Student: A loop phenylalanine sits at the heart of this site on thioredoxin. How does the minibinder meet it?

Target: MNFINSKSDIEELINNNKIVLLYFGSNNCNVCTAMKPKVKEILEEFPKIKSVQIDVEKSLEISASYEIFTIPAILVFIEGKEIIREARYISIQNLREKIDRYYNMIFD

Starting binder: GAENDTPEERIERAEIIEMLLEDVEELRGEFERLRKEGKKKKALELQKFAHYFFIKVTSAPNIELVKALFKEHKEKMKKMLKYINS

Tutor: Binder helices 1 and 2 close around that residue, target F69. Every structure and binding change here is computed, and none is confirmed by measurement. Each variant is compared with the reference, the best design so far.

Student: Binder R28, in helix 1, rests against target F69. What does R28A do to complex formation?

Tutor: It is predicted to leave it about the same. Alanine's placement is uncertain, so the contacts offer no explanation.

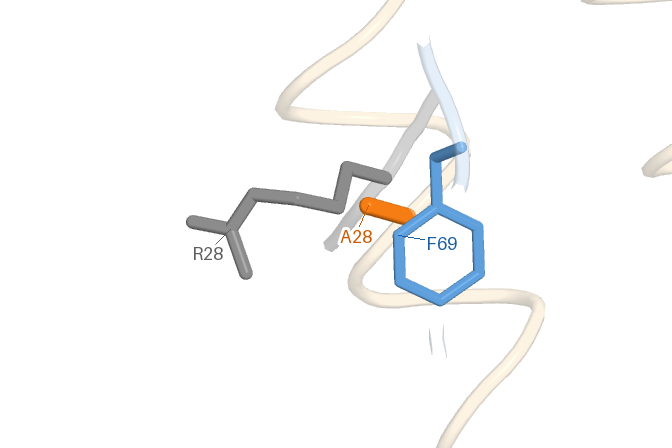
R28A beside target F69, with the old side chain gray, the new one orange and target residues blue. Dashes in these pictures mark polar contacts in a single prediction; the text goes by what most predictions agree on, which may be fewer bonds.

Student: Binder E18, in helix 1, hydrogen-bonds to target Y89. Would I regret ordering E18K?

Tutor: Not really; predicted binding is similar. Lysine finds no lasting partner, suggesting the hydrogen bond is dispensable.

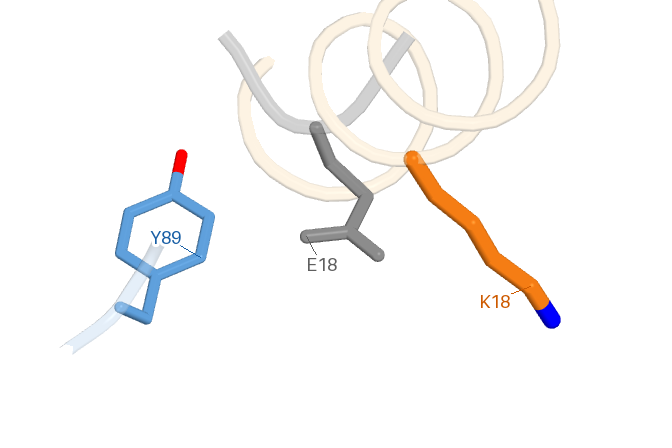
E18K beside target Y89.

Student: Binder E32 in helix 1 and K56 in helix 2 make no persistent target contacts. My colleague thinks E32R/K56R binds more poorly. Is that true?

Tutor: No, it is predicted to bind far more strongly and becomes the reference. R32 forms a salt bridge with target E67, while R56 has no stable partner here. Reversing the charge near E67 plausibly helps, though neither mutation is tested alone.

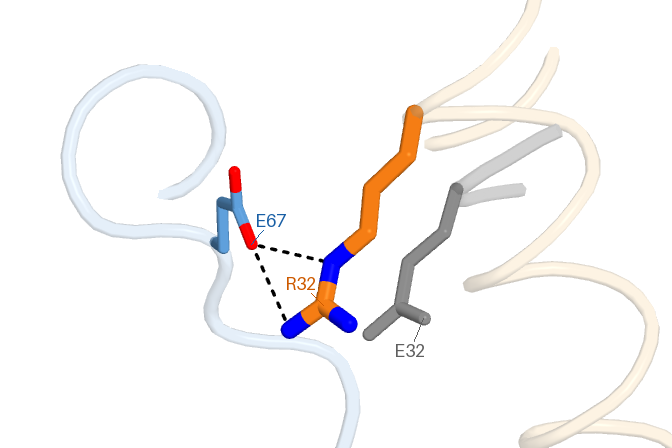
E32R beside target E67.

Student: Binder R28 touches target F69 near the like-charged R88, and binder F54, in helix 2, covers target T70 and I71. Does R28M/F54S change the hold?

Tutor: Yes, the modelled hold is far weaker. M28 still meets F69, and S54 hydrogen-bonds to that residue's backbone. Losing the aromatic packing is a likely cause, but this pair cannot establish that.

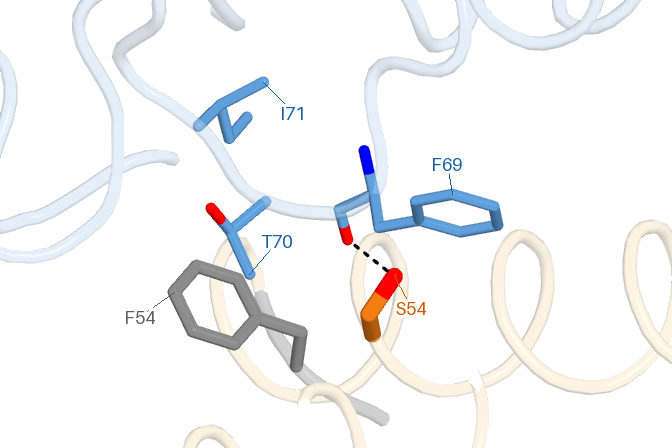
F54S with target F69, T70 and I71.

Student: Binder F31, in helix 1, contacts target A64, E67 and F69. Predict the effect of F31N.

Tutor: Complex formation should be essentially unaffected in the model. Asparagine keeps only the F69 contact, so the ring's wider reach seems to add little.

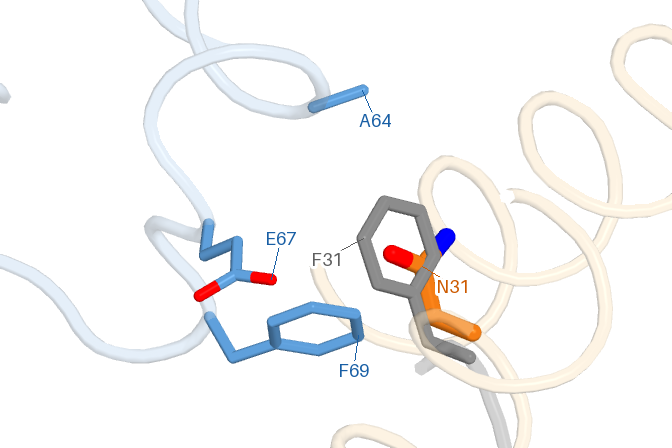
F31N with target A64, E67 and F69.

Student: Binder K48, in helix 2, lies against target L60. Is K48L an order I'd regret?

Tutor: Probably; predicted binding gets much worse. Leucine still touches L60, although binder Q47 no longer does. The contacts don't explain so large a drop.

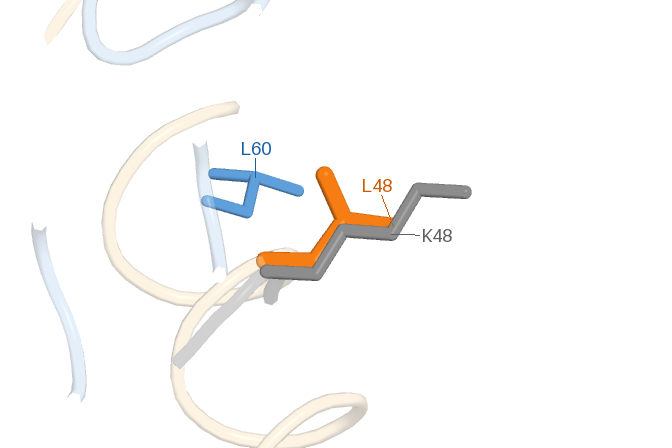
K48L beside target L60.

Student: Binder A50, in helix 2, touches target F69. My colleague expects A50I to weaken binding. Do you agree?

Tutor: No, computed binding is stronger, and A50I joins the reference. Isoleucine also meets F69, and its larger hydrophobic side chain probably fills the space beside the ring better.

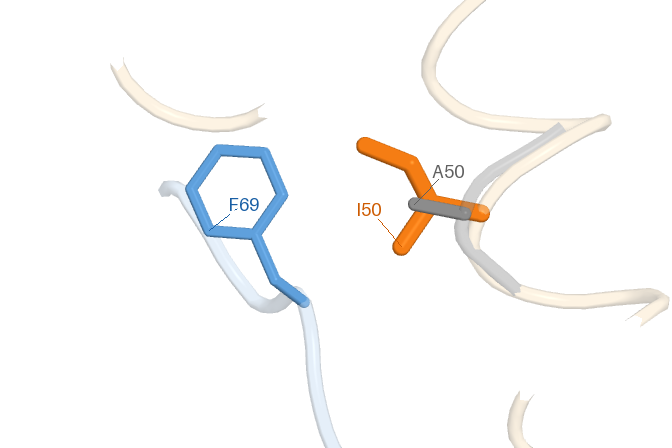
A50I beside target F69.

Student: Binder S59, in helix 2, nestles against target N30 and hydrogen-bonds to the backbone there and at N28. If we swap in S59M, does the binder hold on differently?

Tutor: Yes, it is predicted to lose much of its hold. Methionine cannot be placed reliably, but it lacks the hydroxyl that serine offers this loop.

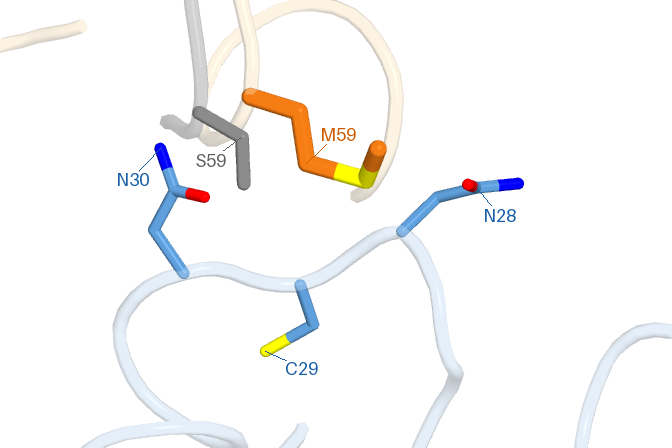
S59M with target N28, C29 and N30.

Student: What do you predict for S59H, replacing that same loop-bound serine?

Tutor: Complex formation is predicted to be strongly disfavoured. Histidine's position is also uncertain. Since it can form hydrogen bonds, the two replacements suggest that serine's small size and geometry matter.

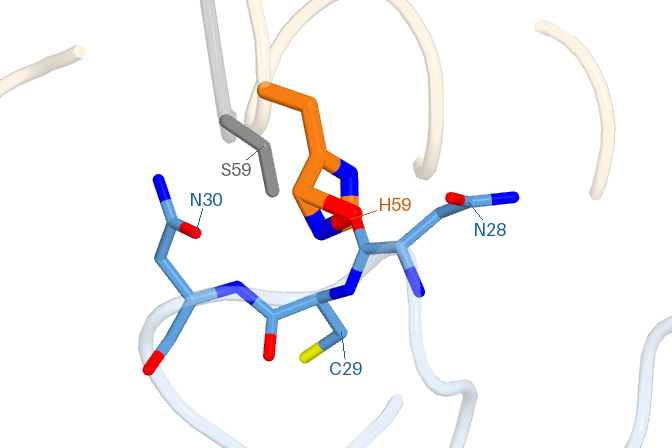
S59H with target N28, C29 and N30.

Student: Back to binder R28, against target F69. Would I regret R28M alone?

Tutor: Not really; expected binding is about unchanged. Methionine preserves the F69 contact. That points to F54S as the trouble in the earlier pair, although the reference now also carries A50I.

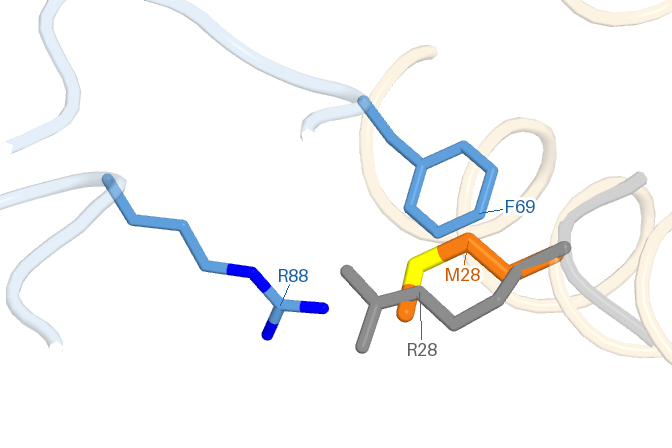
R28M with target F69 and R88.

Student: Binder I55, in helix 2, sits among target N28, E57 and I71. Is my colleague right that I55T binds more poorly?

Tutor: Yes, far more poorly, by prediction. There is no dependable arrangement for threonine, but being smaller and more polar, it probably cannot reproduce isoleucine's packing.

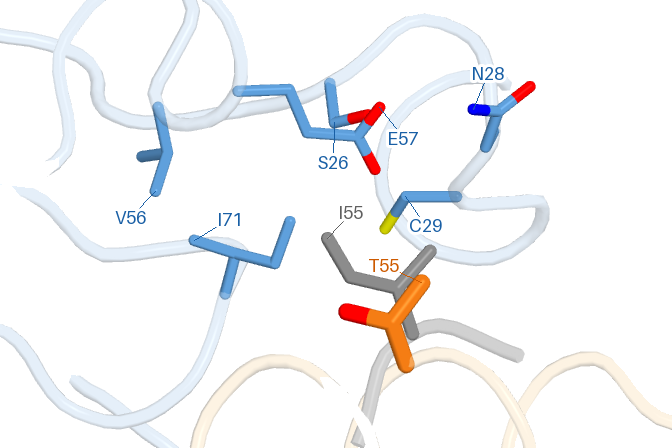
I55T with target residues including N28, E57 and I71.

Student: Binder Q47, in helix 2, touches target L60, A64 and F69 and hydrogen-bonds to the I68 backbone. Does Q47L alter the grip?

Tutor: Yes, the modelled grip is far better, and Q47L enters the reference. Leucine gives up the hydrogen bond and fits against target L60, S63, A64 and F69. This largely nonpolar patch apparently prefers a hydrocarbon to an amide.

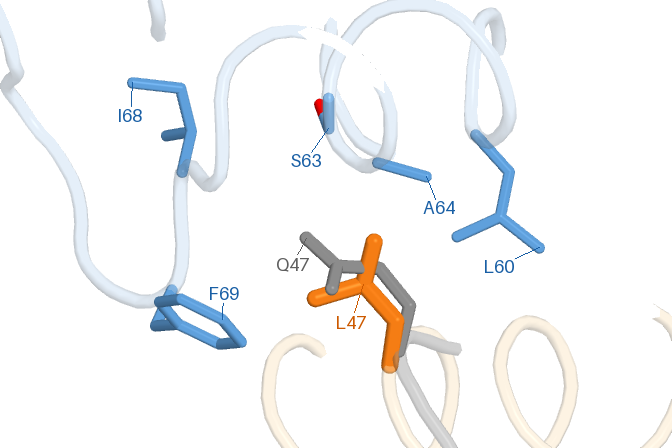
Q47L with target L60, S63, A64, I68 and F69.

Student: Binder L47 now occupies that patch, while L21, in helix 1, leans on target R88 and Y89. Predict the outcome of L21Y/L47W.

Tutor: The complex is predicted to be much less favoured. Y21 contacts target T70 and R88, while W47 extends its reach to target E67 and I68. Tryptophan may be too bulky for a good fit, but either mutation could be responsible.

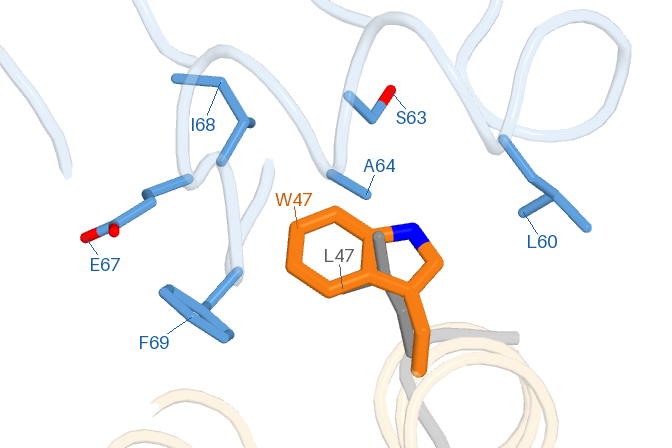
L47W with target L60, S63, A64, E67, I68 and F69.

Student: Would I regret L21E, given that leucine's contacts with target R88 and Y89?

Tutor: Not really; computed binding stays level. Glutamate forms a salt bridge with R88 and a hydrogen bond with Y89. Those gains may just offset the cost of removing water from a charged group.

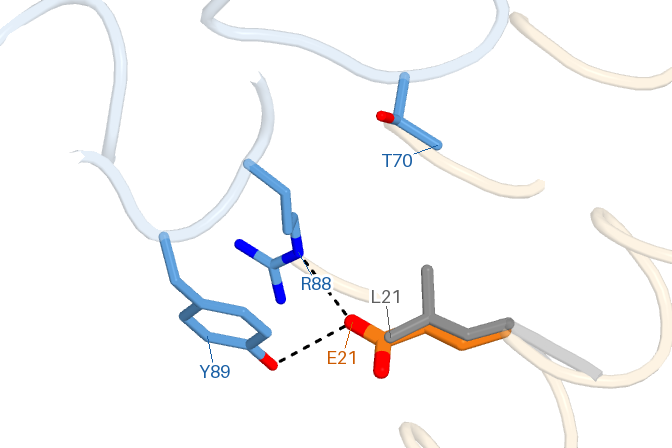
L21E with target T70, R88 and Y89.

Student: L21A/E75K changes that same leucine plus binder E75, in helix 3, which has no regular target contact. My colleague suspects poorer binding. Your opinion?

Tutor: Predicted binding is comparable. A21 only grazes target R88, and K75 finds no consistent partner. Position 21 seems to contribute little.

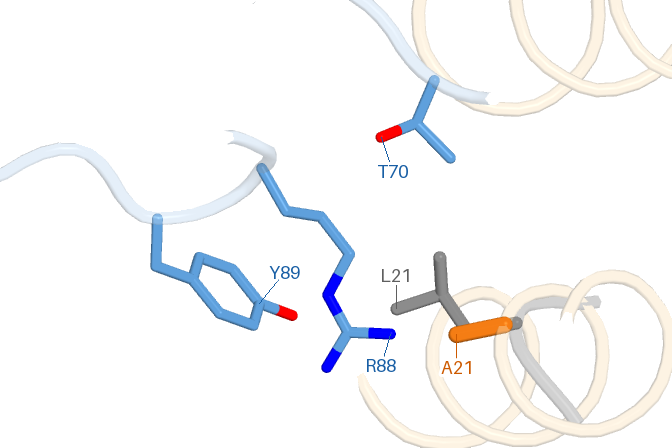
L21A with target T70, R88 and Y89.

Student: Binder R32 has its salt bridge with target E67. Does swapping in R32V change the hold?

Tutor: Not really; the predicted hold is much as before. Valine scarcely reaches E67, so the bridge looks optional. The earlier gain may instead reflect removing a repulsive glutamate, adding R56, or both.

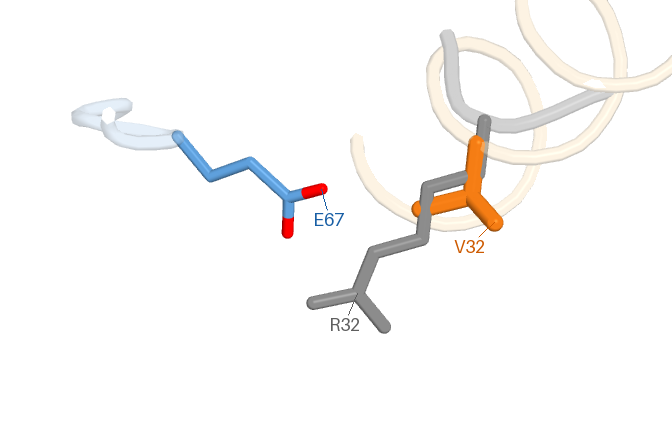
R32V beside target E67.

Student: Which design ranks highest overall?

Tutor: E32R/Q47L/A50I/K56R, which is predicted to bind far better than the start: GAENDTPEERIERAEIIEMLLEDVEELRGEFRRLRKEGKKKKALELLKFIHYFFIRVTSAPNIELVKALFKEHKEKMKKMLKYINS

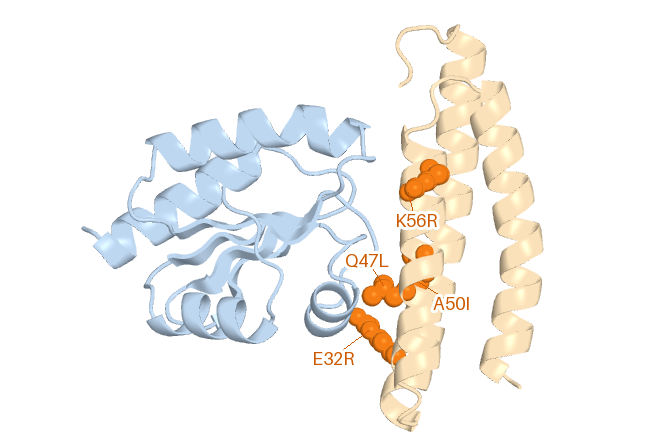
The whole final complex, with the target pale blue, the binder pale orange and side chains that differ from the start as orange spheres.

Student: So what does this target want from a binder?

Tutor: The predictions favour an interface carried by binder helix 2. They prefer aliphatic L47 and I50 around target F69, hydrophobic I55 and probably aromatic F54 against target I71, and small S59 bonding to the backbone of target N28 and N30. They also favour keeping binder K48. The R32/R56 pair complements target E67 and E57, with both salt bridges present in the confidently modelled final complex, though valine also serves at 32.

Binder positions 18, 21, 28 and 31 in helix 1 appear more forgiving. The predictions argue against bulky residues at 59, threonine at 55 and leucine at 48, and less directly against serine at 54 and the combination of tyrosine at 21 with tryptophan at 47.